# Nanobody mutations against an Oscillospiraceae glutaredoxin domain-containing protein

The nanobody covers two helical regions and the strand between them on its target, a glutaredoxin domain-containing protein from an Oscillospiraceae bacterium. This surface mixes acidic side chains with hydrophobic patches and exposed backbone.

Target sequence: MRKIVLYGTPTCGDCPPVKEALTQAGVTFAFVDVCESVGSLKKYLKIRDTAESHAMVREKHSVGIPTIVIDGEVILVNGPDHVKELVETYKLLEE

Starting nanobody: QVQLVESGGGLVQPGGSLRLSCVDSRSSFYHYQMNWYRQAPGKERELVAALISSRYSDYADSVKGRFTISRDNAKNTVYLQMRDLKPEDTAVYYCNLAIGISGASNPWGQGTQVTVSS

Predicted structure:
Amino acid sequence: MRKIVLYGTPTCGDCPPVKEALTQAGVTFAFVDVCESVGSLKKYLKIRDTAESHAMVREKHSVGIPTIVIDGEVILVNGPDHVKELVETYKLLEE
Amino acid sequence: QVQLVESGGGLVQPGGSLRLSCVDSRSSFYHYQMNWYRQAPGKERELVAALISSRYSDYADSVKGRFTISRDNAKNTVYLQMRDLKPEDTAVYYCNLAIGISGASNPWGQGTQVTVSS
């Protein structure tokens, strides 16, 4: 079973549509609410501070959520249409 | 890992335009996030443009409004259209995958030289 983690928070305007798109597509994933605890925030910040996908996020001082990690590969997500692209690209419904 | 090849650079006068190309041999290239970078002599490589998805891109403030990143999936090519070029844009330009795999990155290509001078 592949490991898929979505980082975000329910109050982020961009995060619920992405989470819903993953759910509707039938993807099995864990959701980490980055605002739930300092531990969750620190876990996300380690990704945000170093990932190549987040270079522009760091430059512009934005939060960089939602972020999906698929088998260790970090991907900045932009909207539910991008989720559809990711499902196809990473074959998220295949085992 | 993939071999990315940059091309399209050259000598151009201030105010001119160039379109850079980044070619990848992998058939699934069109899905990945891609960045363009540049490196001027004696300076560190800096981010110029980011292609996040088929419908979303972002830019360094210094080039916003002048540069456009795009992709042609049929040709497995990512472009950087540069307009209103300035001497400050003189650099070697590189493309690379914007994947955040810890401890791993795709190798850099040779880049393509852009020189803006009168």

All structures and binding outcomes here are computational estimates, and none has been measured. Numbering is sequential along each chain and follows no antibody scheme. Mutations are always in the binder, and each candidate is built on the running best.

## Q33V/G100Q

Binder Gln33 in CDR1 hydrogen-bonds to the backbone of target Leu76, while Gly100 in CDR3 pairs backbone to backbone with target Val74. Q33V/G100Q is expected to weaken the complex greatly. No reliable binding mode emerges. Valine cannot supply the side-chain hydrogen bond, though either mutation could be responsible.

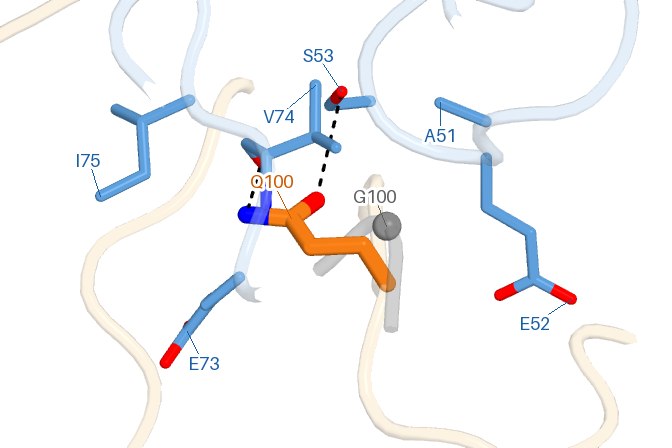
G100Q near target Glu52, Glu73 and Val74, with the old side chain gray, the new one orange and target residues blue. Only one of the repeated predictions is pictured each time, with dashes for its possible hydrogen bonds; only those that persist from model to model count as bonds in the text.

## Y59F/G100R

Binder Tyr59 in CDR2 and Gly100 make backbone hydrogen bonds to target Lys60 and Val74, respectively. In this variant, predicted recognition is greatly improved, making it the running best.

Phe59 keeps its backbone bond. Arg100 forms a salt bridge with target Glu52 and a backbone bond to target Glu73, while binder Asn35 and Ala98 gain bonds to the backbone of target Glu52 and Ser53. A positive charge plausibly suits this acidic patch, although the two mutations are not tested separately.

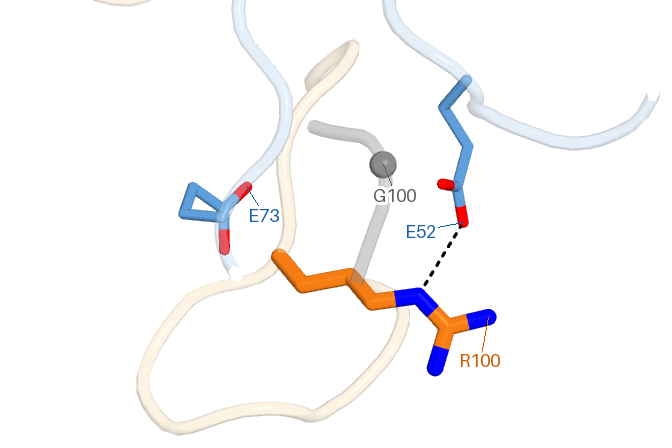
G100R beside target Glu52 and Glu73, with the old binder laid onto the new pose.

## Y30L/H31G/I99A

Binder His31 rests against target Thr89, which Tyr30 grazes, and binder Ile99 lies against target Glu73. Predicted binding falls far behind that of the running best. The variant cannot be placed with confidence, perhaps because shrinking three side chains removes too much support from CDR1 and CDR3.

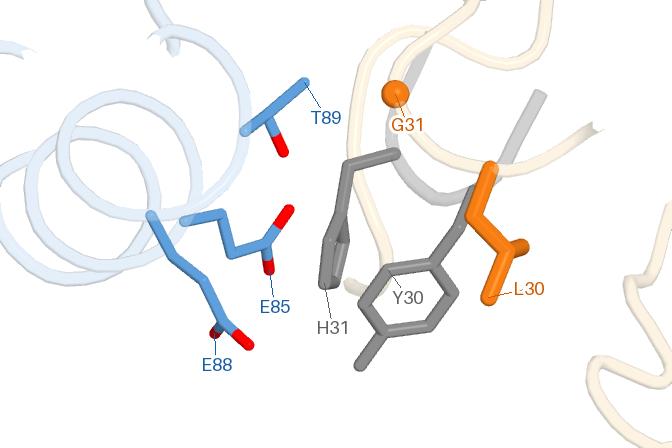
H31G and Y30L, overlaid on the earlier pose, near target Glu85, Glu88 and Thr89.

## I52L/S53A/D58Q

In CDR2, Ile52 touches target Leu76 and bonds through its backbone to target His82, which binder Ser53 also contacts. Asp58 meets target Met56 and forms a salt bridge with target Lys60. These mutations are expected to weaken the complex severely. The pose becomes uncertain, with the lost charge pair one possible cause.

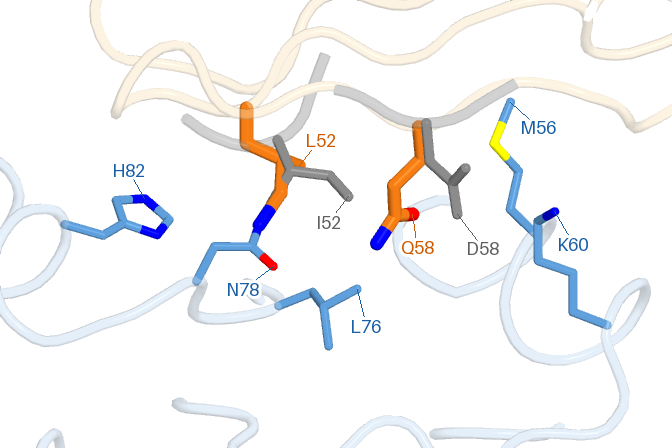
I52L and D58Q with target Met56, Lys60, Leu76 and His82.

## H31G/R55G/F59Y

Binder His31 contacts target Thr89, Arg55 pairs with target Asp81, and the Phe59 backbone bonds to target Lys60. Modelled recognition is far poorer than in the running best. No dependable pose is found; two glycines may loosen the loops, and a salt bridge is also sacrificed.

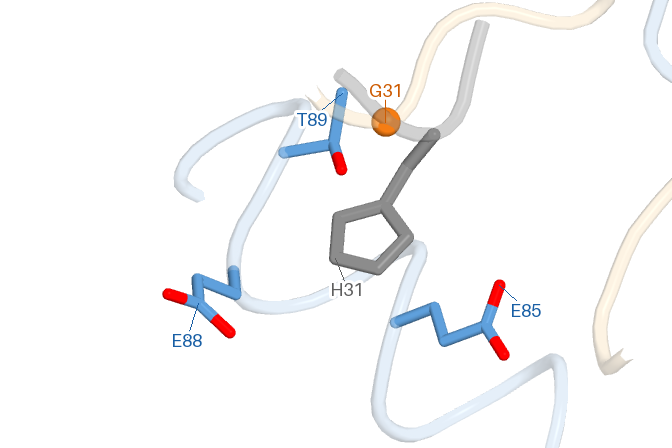
H31G, overlaid on the earlier pose, near target Glu85, Glu88 and Thr89.

## Y30L/M34V

Binder Tyr30 only brushes target Thr89, and Met34, also in CDR1, has no lasting target contact. Predicted binding resembles that of the running best, which stays in place. Neither new side chain engages the target steadily, consistent with little effect, though binder Ala98 now leans on target Ser53.

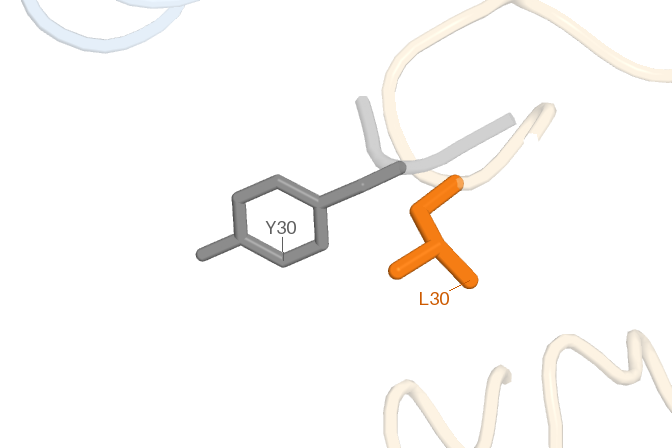
Y30L, with no target residue near enough to draw.

## Y32I/I99A

Binder Tyr32 in CDR1 sits against target Thr89, and Ile99 against target Glu73. The pair is expected to leave the complex about as strong as before and is not adopted. Ile32 loses steady contact, Ala99 skims the target strand, and the binder's Arg100 backbone gains a bond to target Tyr90. These changes may cancel out.

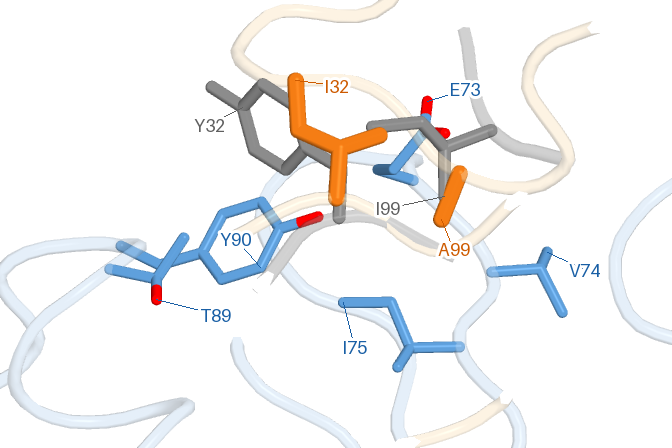
I99A and Y32I with target Glu73, Ile75, Thr89 and Tyr90.

## Y32H/S53T/F59Y

Binder Tyr32 and Ser53 touch target Thr89 and His82, respectively, and the Phe59 backbone bonds to target Lys60. In this variant, predicted recognition is much poorer. No clear pose remains to explain why, although threonine's extra methyl group could crowd target His82.

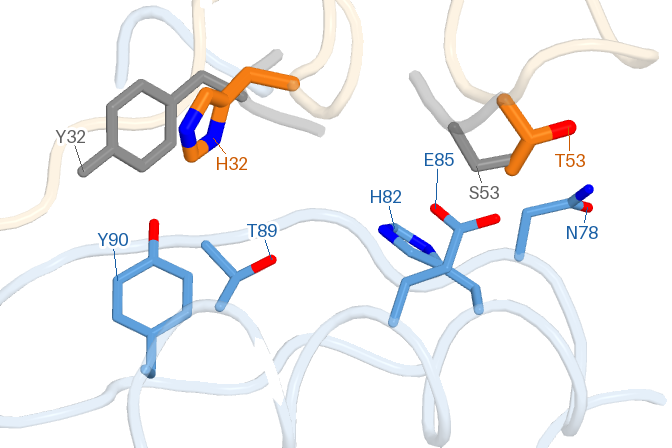
S53T and Y32H near target His82, Glu85, Thr89 and Tyr90.

## Y30R/S53Q

Binder Tyr30 lies just within reach of target Thr89, while binder Ser53 abuts target His82. Computed binding trails the running best by a wide margin. The binder finds no convincing placement, possibly because glutamine is too long for the space beside the helix.

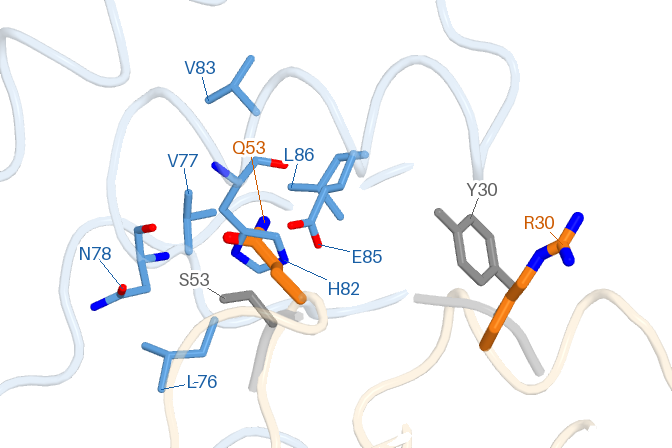
S53Q and Y30R, overlaid on the earlier pose, with target Asn78, His82 and Glu85.

## Y30L/H31G/M34V

Binder His31 rests on target Thr89, Tyr30 grazes it, and Met34 makes no steady target contact. Y30L/H31G/M34V is expected to strengthen the complex and becomes the running best.

Gly31 only brushes target Thr89, and Leu30 and Val34 have no steady partners. Binder Ala98 gains packing with target Ser53, while binder Ala50 leaves target Met56. Since Y30L/M34V alone is neutral, H31G makes the difference in this setting, perhaps by letting CDR1 relax. It also appears in two much poorer candidates, so its value seems to depend on the accompanying mutations.

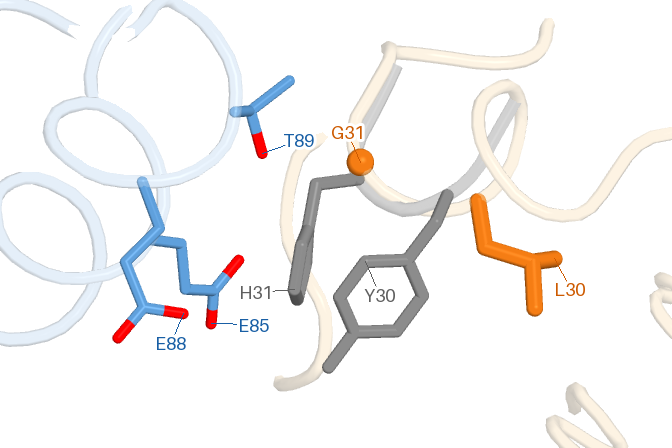
H31G and Y30L near target Glu85, Glu88 and Thr89.

## S54H/D58Y

Binder Ser54 hydrogen-bonds to target Glu85 through both backbone and side chain, and Asp58 contacts target Met56 and Lys60. Predicted recognition is far poorer than in the new running best. The pose is unresolved; bulky rings probably substitute badly for a small hydrogen-bond donor and a lysine's charge partner.

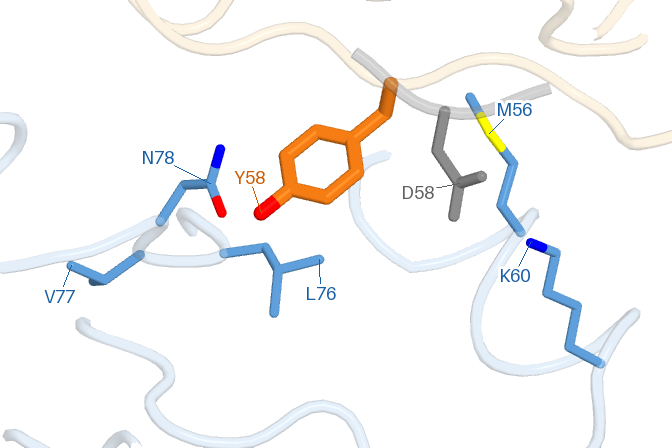
D58Y with target Met56, Lys60 and Leu76.

## N35W/S53D/I99Q

Binder Asn35 bonds to the backbone of target Glu52, while binder Ser53 and Ile99 touch target His82 and Glu73. Modelled binding falls well short of the running best, without a trustworthy pose. Tryptophan's bulk, or a new negative charge near target Asp81 and Glu85, could contribute.

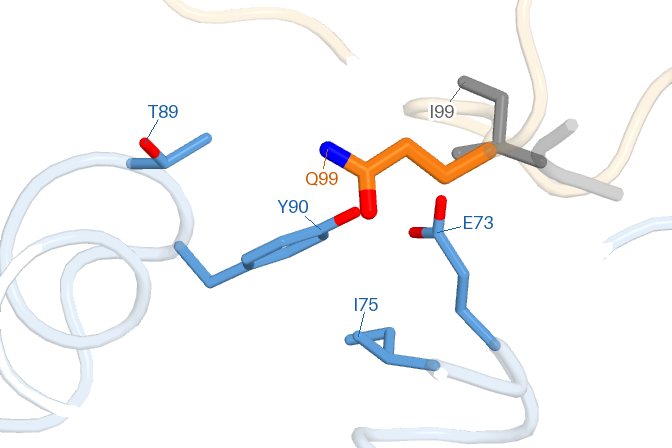
I99Q, overlaid on the earlier pose, near target Glu73, Ile75 and Tyr90.

## Y32L/F59I

Binder Tyr32 now lies against target Thr89 and Tyr90, and the Phe59 backbone bonds to target Lys60. Y32L/F59I is expected to weaken the complex. Those contacts nevertheless survive, and binder Leu30 and Gly31 add others with target His82, Glu85 and Thr89. The contacts do not explain the decline.

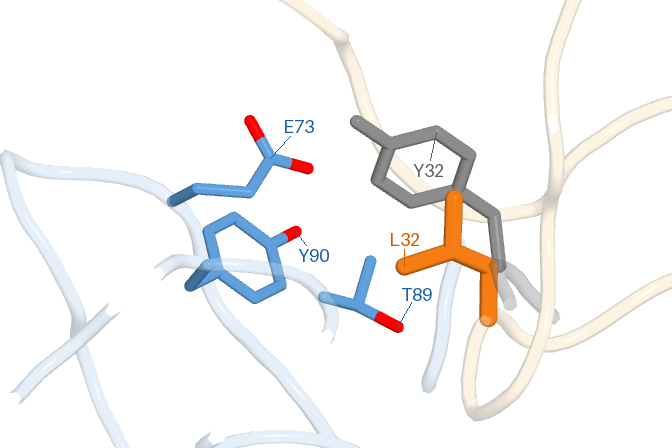
Y32L with target Glu73, Thr89 and Tyr90.

## F29L/I99L

Binder Phe29 in CDR1 has no stable target contact, and Ile99 touches target Glu73. In this variant, computed recognition is much poorer. Leu29 stays off the target and Leu99 keeps its contact, but binder Ala98 loses its backbone bond to target Ser53. Either mutation may alter loop shape.

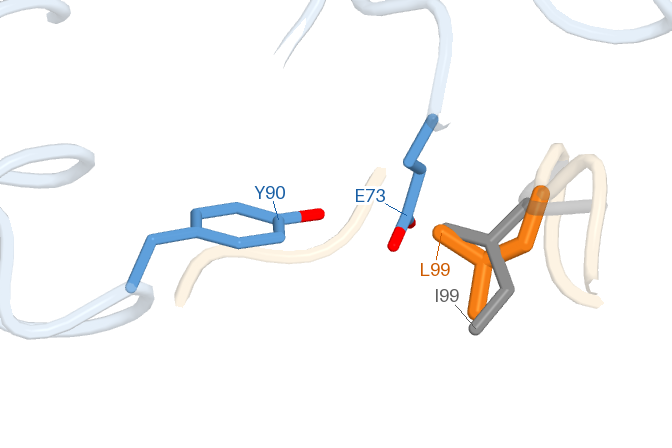
I99L beside target Glu73 and Tyr90.

## G31A/S53A/A98F

Binder Gly31 grazes target Thr89, and binder Ser53 meets target His82. Ala98 in CDR3 nestles against target Glu52 and Ser53, sharing a backbone bond with the latter. Predicted binding lags far behind the running best. No pose is well supported, and phenylalanine may be too large for alanine's place.

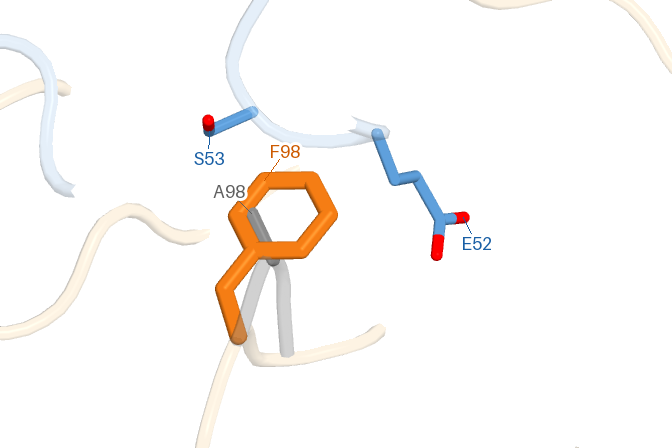
A98F beside target Glu52 and Ser53.

## N35Q/F59I

Binder Asn35 bonds to the backbone of target Glu52, and the Phe59 backbone to target Lys60. N35Q/F59I is expected to weaken the complex sharply. Both bonds persist, but the pose shifts: binder Tyr32 leaves target Thr89 and Tyr90, and framework Tyr37 loses its bond to target Glu52. The longer glutamine may keep its bond by displacing the binder.

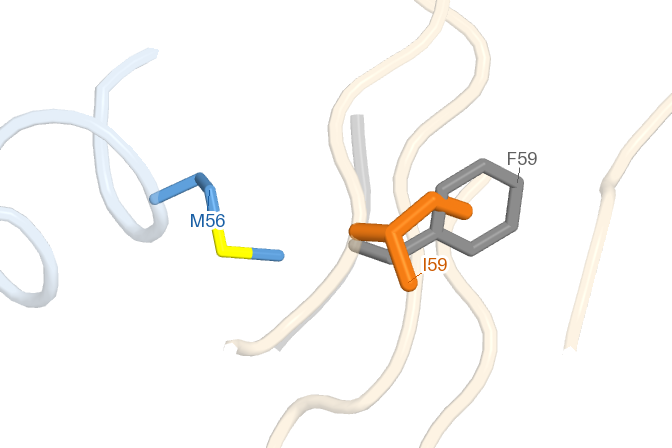
F59I near target Met56.

## S53H/D58Q

Binder Ser53 touches target His82, and Asp58 contacts target Met56 while pairing with target Lys60. Predicted recognition is far below that of the running best.

His53 adds contact with target Asp81 and a bond to target Glu85, but binder Ile52 and Ser54 lose their backbone bonds to that helix, suggesting crowding. Gln58 retains only target Met56. A new salt bridge from binder Asp61 to target Lys60, and a Leu30 backbone bond to target Thr89, apparently do not compensate.

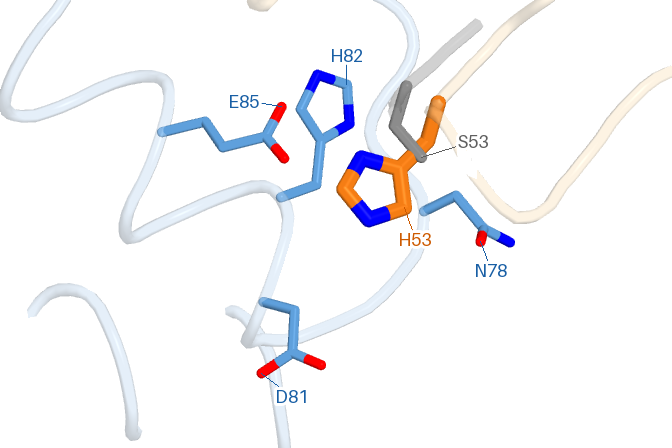
S53H with target Asn78, Asp81, His82 and Glu85.

## Y32I/I99A

Binder Tyr32 rests against target Thr89 and Tyr90, and Ile99 against target Glu73. Predicted binding surpasses that of the running best, and both mutations are kept.

Ile32 holds both contacts, while Ala99 lightly meets target Glu73, Val74, Ile75 and Tyr90. Binder Leu30 gains contact with target Glu85 and a backbone bond to target Thr89, and the Gly31 backbone bonds to target His82. Binder Ser54 and Ala98 lose backbone bonds. The same CDR1 gains accompany the poorer Y32L/F59I, so they cannot alone explain the result. Because Y32I/I99A is neutral before Y30L/H31G/M34V, its benefit appears to depend on the altered CDR1.

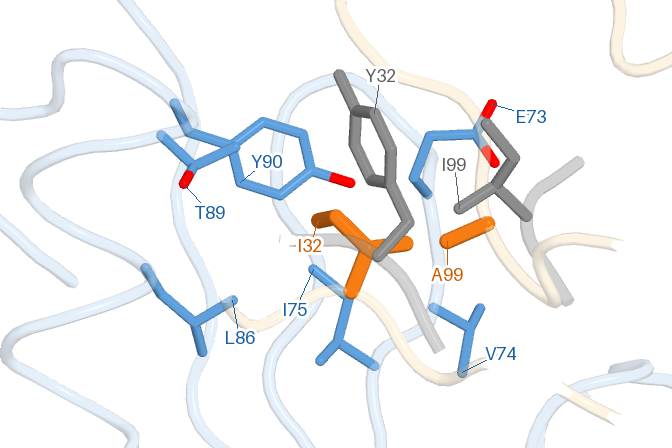
Y32I and I99A with target Glu73, Ile75, Thr89 and Tyr90.

## Y30L/H31G/Y32I/M34V/Y59F/I99A/G100R

The overall best design carries these seven mutations. Its modelled interface is confident, and it is predicted to bind far better than the starting nanobody.

Final sequence: QVQLVESGGGLVQPGGSLRLSCVDSRSSFLGIQVNWYRQAPGKERELVAALISSRYSDFADSVKGRFTISRDNAKNTVYLQMRDLKPEDTAVYYCNLAARISGASNPWGQGTQVTVSS

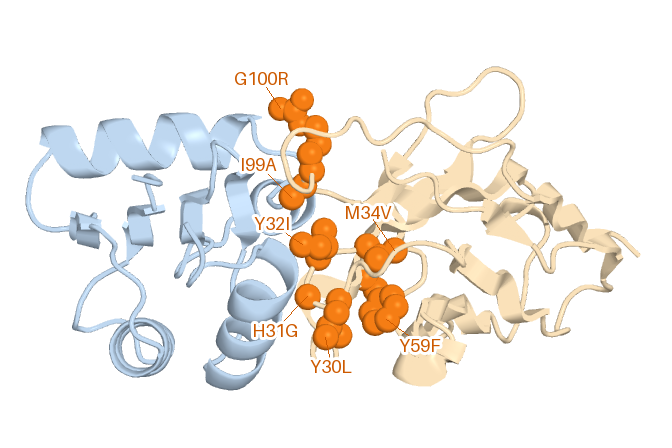
The final complex, with the target pale blue, the binder pale orange and side chains that differ from the start as orange spheres.

## What the predictions favor

The predictions favor complementary charges: binder Arg100 by target Glu52 and Glu73 (pairing with Glu73 in the final design), Arg55 by target Asp81, and Asp58 by target Lys60. Binder Gln33, Tyr37 and Ser54 supply hydrogen bonds, while hydrophobic Leu47 and Ile52 cover target Met56 and Leu76. Around target Thr89 and Tyr90, the preferred binder combines a flexible Gly31 with aliphatic Leu30, Ile32 and Ala99, alongside Val34.

Replacing binder Ser53 or Asp58, or enlarging Asn35, Ser54 or Ala98, is best avoided. Every such candidate is predicted to be far worse, although each also carries other mutations. Both candidates with Ile59 decline as well. Above all, the predictions favor loop residues that fit together, since added contacts alone do not ensure a better design.